Q: The target is a ribosomal protein eL8/eL30/eS12/Gadd45 domain-containing protein from Bacillota.

Target sequence: MAMPHRLQTAKARAVGTRQTMRALEKGIAEVVFVAQDAEERVTRPVLELARRRGIPCVPVATMSELGKHCNINVGAATAAILRSELPRRATASG

Starting minibinder: SEEDRAFFNSLSPKDKAIYFKLKEIAKNGTRRDVYKYAAKMAKEDPSRKGANSLSSIIDMVLDQLGFGFQEAGDDQ

Predicted starting complex, target first:
């Protein structure tokens, strides 16, 4: 219960697969959520990148439930909790 | 982009219409307005429940219009 609830109360979220990929690419994703009823071709890039970056992936039963945890009225295939502080390491913007 | 165009071309005529409507809403409104309209579409056509195309359309529209990450207070 705590993990999906953390998404609902997070100060910053990536919602949807494009934003989740961006968060992973920027190194600011703390944990990723993936709906189990979403199509593999939509979720696979997220799962692969999260594994490469060592970011935990938490399954959520349905896209509808994941959308609820993001406080939206539609389903979401993936989402992420973003780190509350951005890394200060010198990664170039862009 | 090539990927966006390929995805758009794969959409049914009805889903293409939803894309254009969501894009119009995103240009003139908020992230919440986009989700609200999408939710209405899912209620009117139950076949869209769990349909990855609607989720992917929303993702594409928000990305194209430059909406960033969702923060607390963005859509309060």
């Amino acid at each position: 219960m705590a993990m999906p609830h953390r998404l609902q109360t997070a100060k910053a979220r990536a919602v949807g697969t494009r934003q989740t990929m961006r968060a992973l690419e920027k190194g600011i994703a703390e944990v990723v959520f993936v709906a189990q009823d979403a199509e593999e071709r939509v979720t696979r890039p997220v799962l692969e990148l999260a594994r490469r970056r060592g970011i935990p992936c938490v399954p959520v039963a349905t896209m509808s439930e994941l959308g609820k945890h993001c406080n939206i009225n539609v389903g979401a295939a993936t989402a992420a909790i973003l780190r509350s502080e951005l890394p200060r390491r010198a990664t170039a913007s862009g | 982009s090539e990927e966006d165009r390929a995805f758009f071309n794969s959409l049914s005529p009805k889903d293409k219409a939803i894309y254009f409507k969501l894009k119009e809403i995103a240009k003139n409104g908020t992230r919440r307005d986009v989700y609200k309209y999408a939710a209405k579409m899912a209620k009117e056509d139950p076949s869209r429940k769990g349909a990855n195309s609607l989720s992917s359309i929303i993702d594409m529209v928000l990305d194209q219009l430059g909406f960033g990450f969702q923060e607390a207070g963005d859509d309060q």

A: All structures and outcomes here are computed predictions rather than measurements, so real binding may differ.

Q: The first round changes binder aspartate 59 to isoleucine and aspartate 63 to serine. Asp59 hydrogen-bonds to the backbone of target Thr17, and Asp63 forms salt bridges with target Arg18 and Arg22. Is the binder improved?

A: It appears not; predicted binding worsens sharply, and no reliable pose emerges. These helix 4 carboxylates probably anchor the binder, though their individual roles aren't separated.

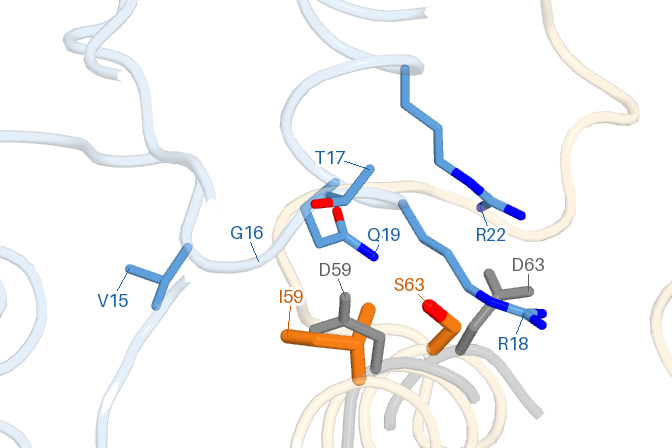
Aspartate 59 to isoleucine and aspartate 63 to serine, overlaid on the earlier pose, with old side chains gray, new ones orange, and target residues including Thr17, Arg18 and Arg22 blue. Here and below, any dashes link polar atoms that lie close in one sampled model; the text counts only contacts that most of the models share.

Q: In the binder's tail loop, Phe67 bonds through its backbone to target Gln19, while Phe69 nestles among target residues including Ala14, Ala23, Ile28 and Leu82. Where do phenylalanine 67 to lysine and phenylalanine 69 to serine leave it?

A: Behind the baseline in predicted binding. Lys67 makes no lasting contact, and Ser69 only grazes the target. Serine is probably too small and polar for that largely hydrophobic patch.

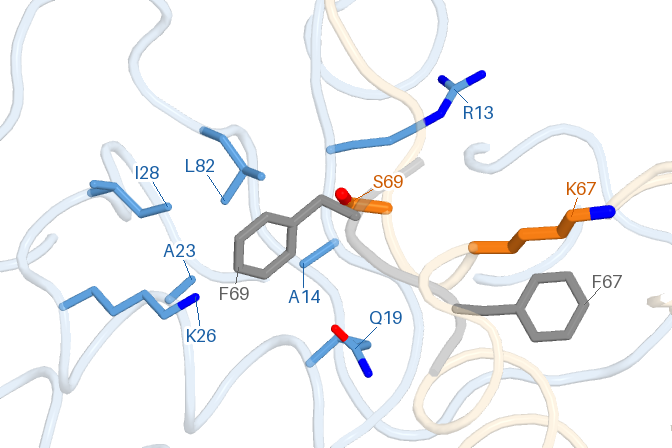
Phenylalanine 67 to lysine and phenylalanine 69 to serine, with target Ala14, Gln19, Ile28 and Leu82.

Q: Next come aspartate 4 to serine, aspartate 59 to asparagine and alanine 72 to aspartate. The originals contact target Arg18, Gly16 through Arg18, and Lys11, respectively. A stronger or weaker candidate?

A: Much weaker, the prediction suggests, with no dependable placement on the target. Losing negative charge around target Arg18 is a plausible cause.

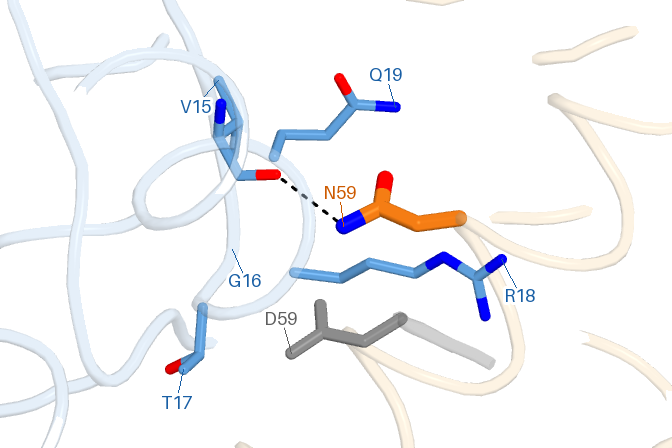
Aspartate 59 to asparagine, with target Gly16, Thr17 and Arg18.

Q: In the tail, Gln70 hydrogen-bonds to target Arg13 and rests against target Val15, while Glu71 brushes target Lys11 and Ala12. Are glutamine 70 to methionine and glutamate 71 to leucine bad news?

A: No, good news: predicted binding rises, and this becomes the baseline. Met70 keeps the backbone bond to target Arg13, Leu71 settles against target Ala12, and binder Asp75 now touches target Asn71. Nonpolar side chains seem to suit this target strand, though either mutation could be responsible.

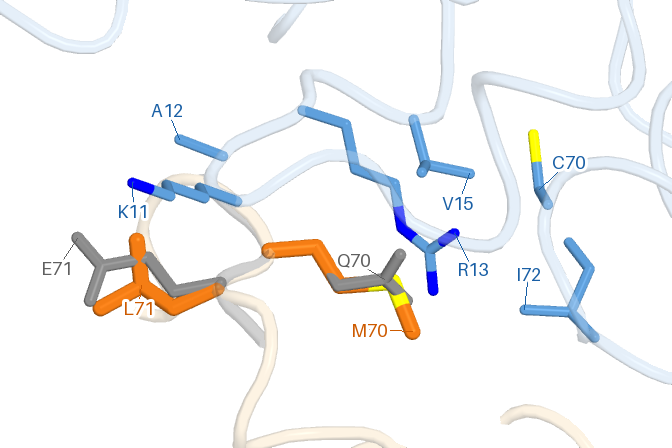
Glutamine 70 to methionine and glutamate 71 to leucine, with target Ala12, Arg13 and Val15.

Q: Binder Asn52, in helix 4, touches target Ala38, Glu39 and Met63, bonding to the Glu39 backbone. Following asparagine 52 to glutamine, how does the binder compare?

A: It is predicted to bind better, so Gln52 is carried forward. The backbone bond and the packing against target Glu39 and Met63 persist. The longer amide may reach more comfortably, but no new contact at this position explains the gain.

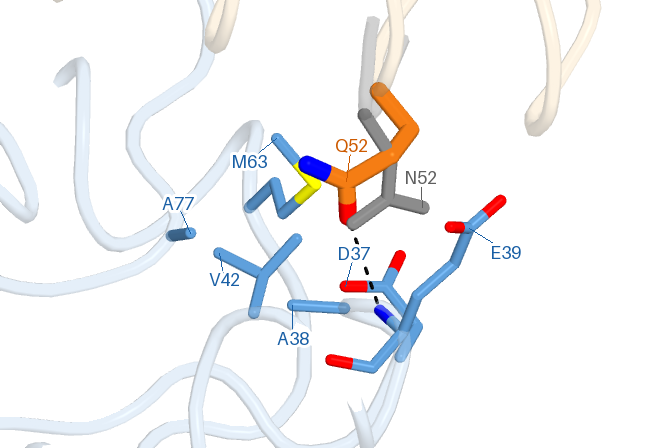
Asparagine 52 to glutamine, with target Ala38, Glu39 and Met63.

Q: Is the binder improved by glutamine 52 to serine, methionine 70 to glycine and aspartate 75 to glutamate? Gln52 holds target Glu39, Met70 lies against target Arg13, Val15 and Ile72, and Asp75 pairs with target Arg13.

A: It appears not; modelled binding falls steeply. Ser52 loses the hydrogen bond, Gly70 keeps only its backbone pairing, and Glu75 disengages. The shortened side chains probably give up more than new bonds to target Gln19 recover.

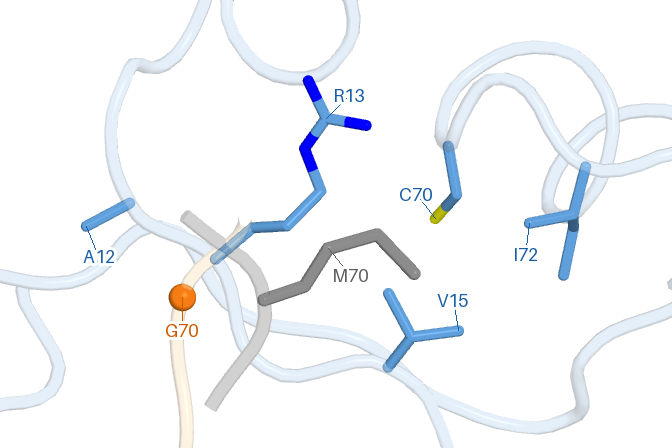
Methionine 70 to glycine, with target Arg13, Val15 and Ile72.

Q: Now take lysine 27 to glutamate, serine 56 to aspartate and leucine 65 to alanine. Ser56, in helix 4, skims target Val42; the others have no stable target contact. Where does this variant stand?

A: Ahead in predicted binding, and all three mutations join the baseline. Asp56 forms a salt bridge with target Arg41, and binder Asp59 adds a bond to the target's Arg18 backbone, although binder Asp75 loses its salt bridge. Glu27 and Ala65 stay off the interface, making the new charge pair the likeliest explanation, though it isn't isolated.

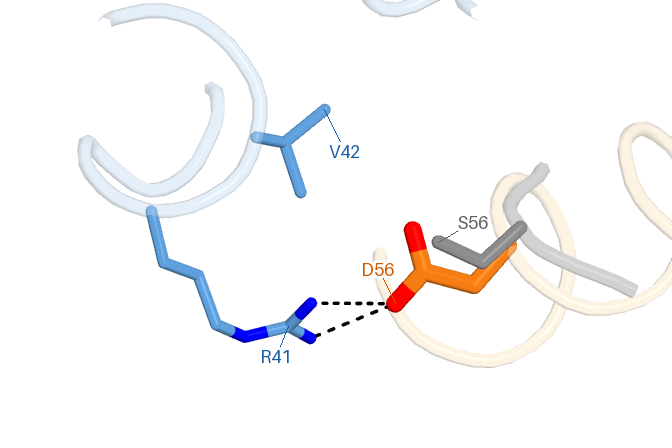
Serine 56 to aspartate, with target Arg41 and Val42.

Q: With Asp56 bridging to target Arg41 and Met70 against target Val15, would aspartate 56 to glycine plus methionine 70 to arginine be stronger or weaker?

A: Weaker, by prediction. Arg70 keeps methionine's contacts and adds a bond to the backbone of target Cys70, but Gly56 contacts nothing on the target. The missing bridge may be the cost, and glycine can also loosen a helix.

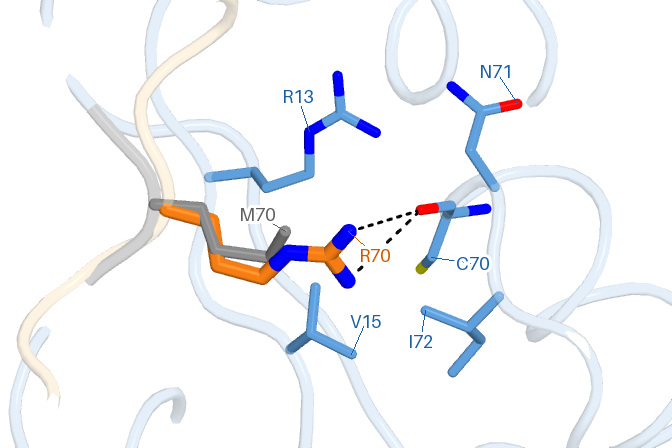
Methionine 70 to arginine, with target Arg13, Val15 and Cys70.

Q: Is glutamine 52 to glutamate bad news, given that Gln52 bonds to the backbone of target Glu39?

A: Yes, predicted binding suffers badly. A backbone bond survives, but the new negative charge sits close to that of target Glu39, and binder Arg48 loses its packing against target Asp37. Since the side chain's shape hardly changes, repulsion is the likely cause.

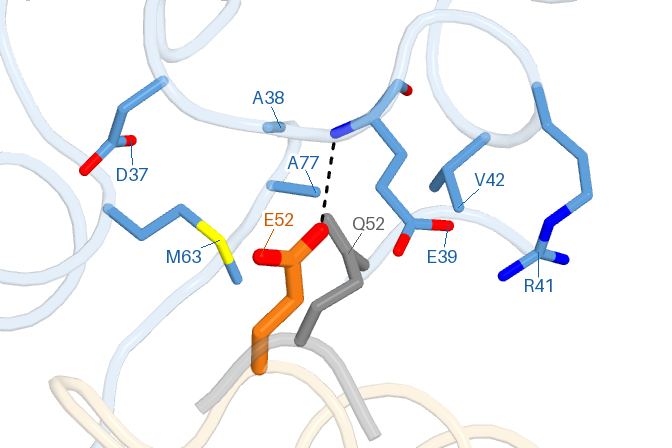
Glutamine 52 to glutamate, with target Asp37, Glu39 and Met63.

Q: Binder Tyr35, in helix 3, leans on target Ile72 and Val74, Gln52 meets target Glu39, and Asp74 has no regular partner. How does the binder compare after tyrosine 35 to phenylalanine, glutamine 52 to arginine and aspartate 74 to tyrosine?

A: It is expected to bind far worse than the baseline. Arginine may be too bulky at 52, but the pose is too uncertain for contacts to explain the result.

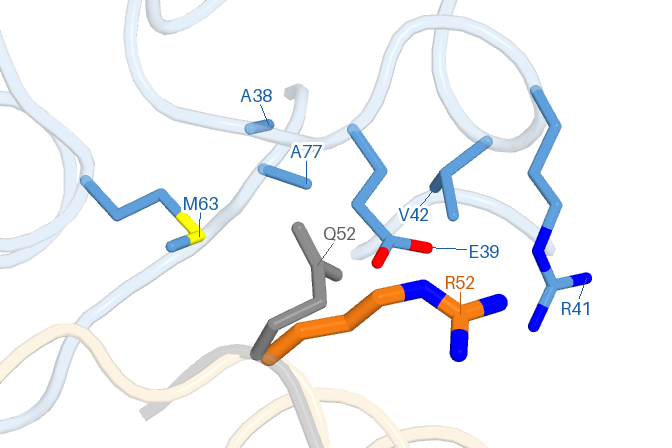
Glutamine 52 to arginine, with target Glu39, Arg41 and Met63.

Q: Is the binder improved by alanine 38 to phenylalanine and phenylalanine 67 to arginine? Ala38, in helix 3, just reaches target Val74, and Phe67 has its backbone bond to target Gln19.

A: It appears not; computed binding is much worse. Phe38 does press against target Val74, but Arg67 loses the bond, and binder Phe69 slips off target Gln19 and Arg22. The added packing seems not to compensate for a disturbed tail.

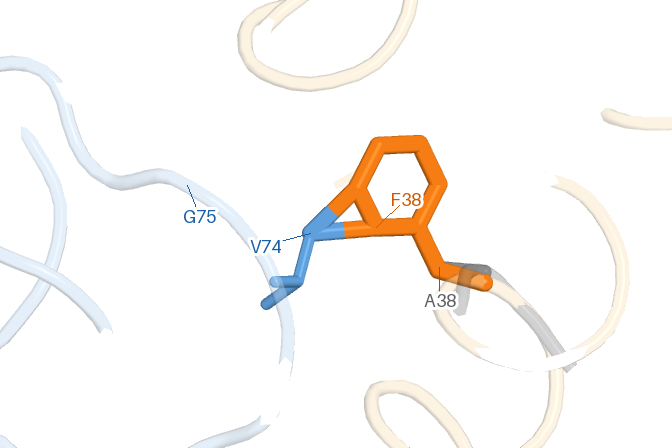
Alanine 38 to phenylalanine, with target Val74 and Gly75.

Q: Binder Ala39 sits against target Asn73, while Ala72 both packs and pairs backbones with target Lys11. Where do alanine 39 to arginine and alanine 72 to aspartate put the design?

A: Behind the baseline, as modelled. Arg39 gains a bond to the backbone of target Ile72. Asp72 keeps its backbone pairing but loses the packing, and forms no salt bridge with the lysine. Small side chains may simply fit better at one or both sites.

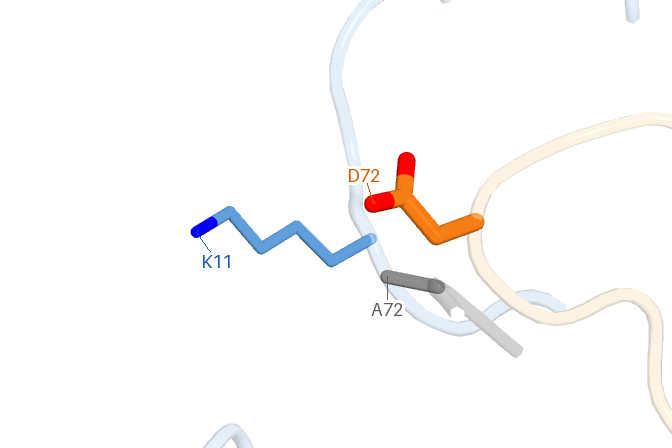
Alanine 72 to aspartate, with target Lys11.

Q: What about glutamine 52 to phenylalanine, methionine 70 to serine and leucine 71 to valine? Their target partners include Glu39, Val15 and Ala12, respectively. Stronger or weaker?

A: Far weaker, the prediction indicates. Phe52 loses the hydrogen bond, Ser70 leaves target Val15, and Val71 scarcely reaches target Ala12. Binder Asp56 also loses its salt bridge, so the damage seems spread across helix and tail.

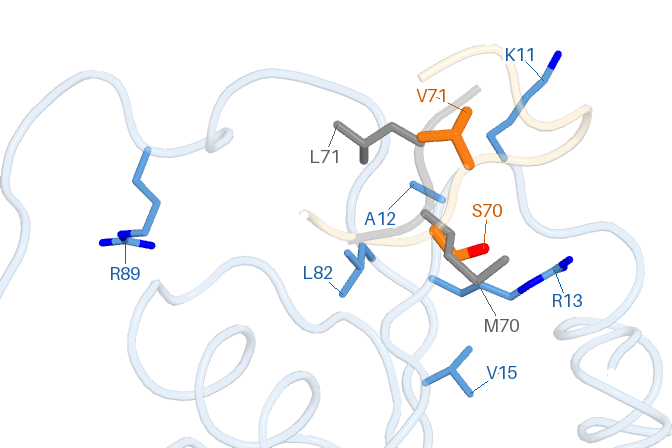
Methionine 70 to serine and leucine 71 to valine, with target Ala12, Arg13 and Val15.

Q: Binder Ile18, in helix 2, has no sustained contact with the target. Is isoleucine 18 to leucine bad news?

A: Yes, predicted binding suffers. Leu18 also stays off the target, while binder Arg48 no longer rests on target Asp37. A shift in the binder's internal packing is possible, but direct contacts don't explain it.

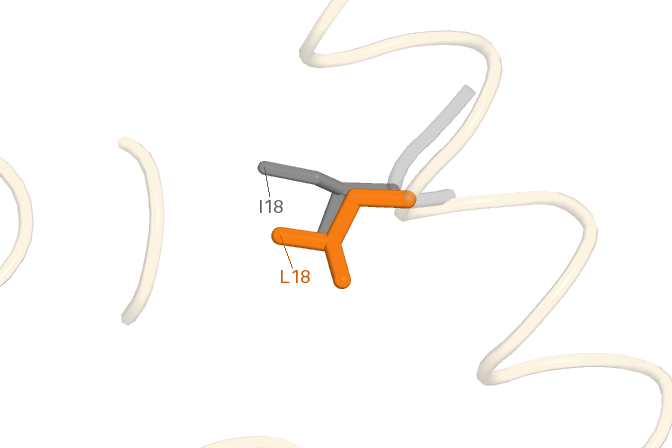
Isoleucine 18 to leucine, with no target residue near enough to draw.

Q: Binder Lys36 grazes target Asn73, and Gln52 engages target Glu39 and Met63. Following lysine 36 to glutamine and glutamine 52 to aspartate, how does it compare?

A: It is predicted to bind much worse. Gln36 grazes the same residue, while Asp52 retains only target Met63. The lost hydrogen bond and another acid near an acidic target loop are the probable reasons.

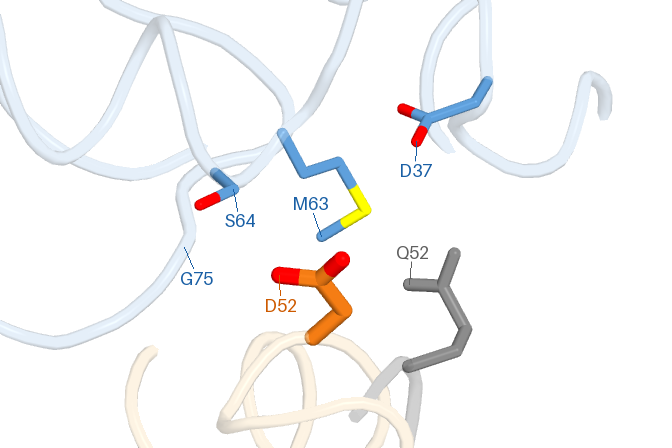
Glutamine 52 to aspartate, with the old binder overlaid on the new pose near target Asp37 and Met63.

Q: Is the binder improved by arginine 31 to glutamine, at a helix 3 position with no consistent target partner?

A: It appears not; expected binding worsens. Gln31 and the backbone of binder Gly68 both gain bonds to target Gln19, but binder Phe67 loses its own, and binder Ile58 parts from target Val74. The new bonds may come at the expense of the overall fit.

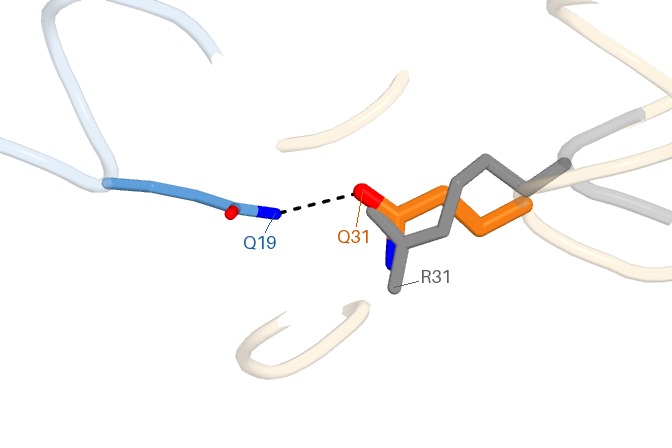
Arginine 31 to glutamine, with target Gln19.

Q: Where does aspartate 56 to histidine with phenylalanine 67 to leucine stand? The old residues bond to target Arg41 and Gln19, respectively.

A: Far behind the baseline in predicted binding. Neither replacement holds on to the target, and binder Met60 comes away from target Arg18. Histidine lacks the negative charge that suits Arg41, and leucine may support the tail less well than a ring does.

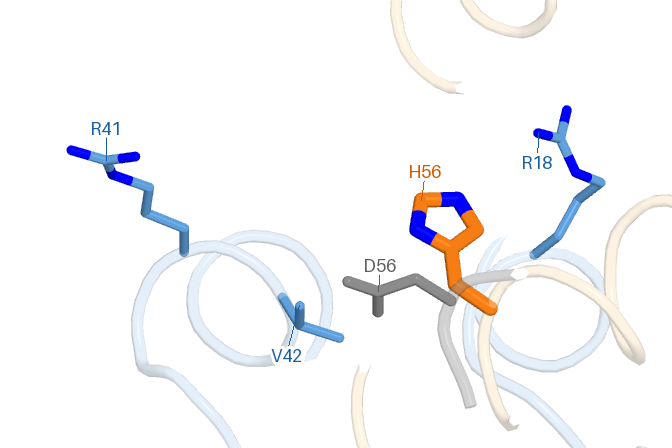
Aspartate 56 to histidine, with target Arg18, Arg41 and Val42.

Q: Binder Met60 lies against target Arg18, and Leu71 against target Ala12. Would methionine 60 to glutamine and leucine 71 to glutamate make a stronger or weaker candidate?

A: Much weaker, it seems from the prediction. Gln60 keeps its contact, but Glu71 only brushes the strand. That fits a preference for leucine at 71, although added polarity at 60 may also matter.

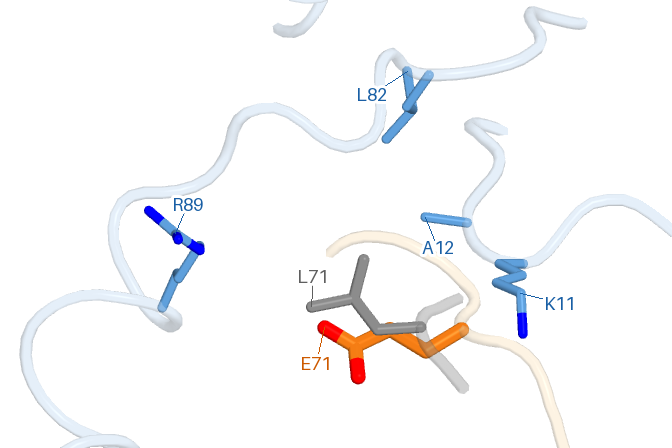
Leucine 71 to glutamate, with target Lys11 and Ala12.

Q: Which design comes out best overall?

A: The one from round seven, predicted to bind far better than the start. It carries Glu27, Gln52, Asp56, Ala65, Met70 and Leu71.

Its sequence: SEEDRAFFNSLSPKDKAIYFKLKEIAENGTRRDVYKYAAKMAKEDPSRKGAQSLSDIIDMVLDQAGFGFMLAGDDQ

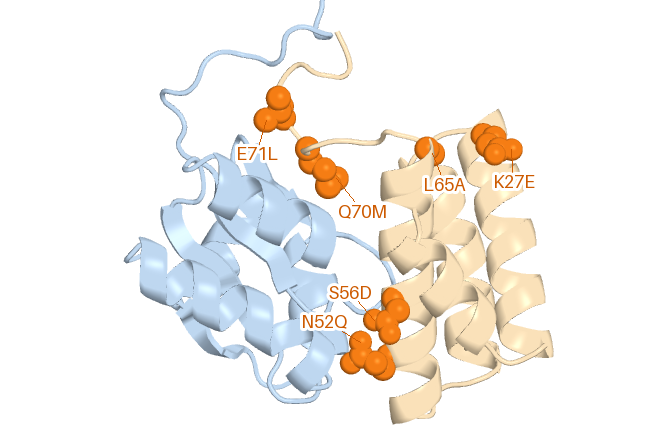
The whole final complex, with the target pale blue, the binder pale orange and side chains that differ from the start as orange spheres.

Q: What does this target want from a binder?

A: The predictions favor acids on helix 4 facing the target's arginines: binder Asp56 at Arg41, Asp63 at Arg18 and Arg22, and Asp59 against the backbone of Thr17 and Arg18. Binder position 52 instead faces an acidic loop and does best with a neutral amide. Glutamine there is the only gain traced to a single mutation.

Along the tail, they favor backbone pairing with target Lys11 and Arg13, supported by nonpolar side chains: binder Phe69 in the hydrophobic patch, Met70 on target Val15, Leu71 on target Ala12, and a small Ala72. Binder Tyr35, Ala39 and Ile58 cover the target loop from Ile72 to Val74.

They argue against charge at 52, removing the helix 4 acids, replacing the tail's phenylalanines or trimming its packing residues, though much of that evidence comes from combined mutations. Even binder Ile18 and Arg31, which lack lasting target contacts, are best kept, and an extra hydrogen bond is a doubtful bargain when existing packing is lost with it.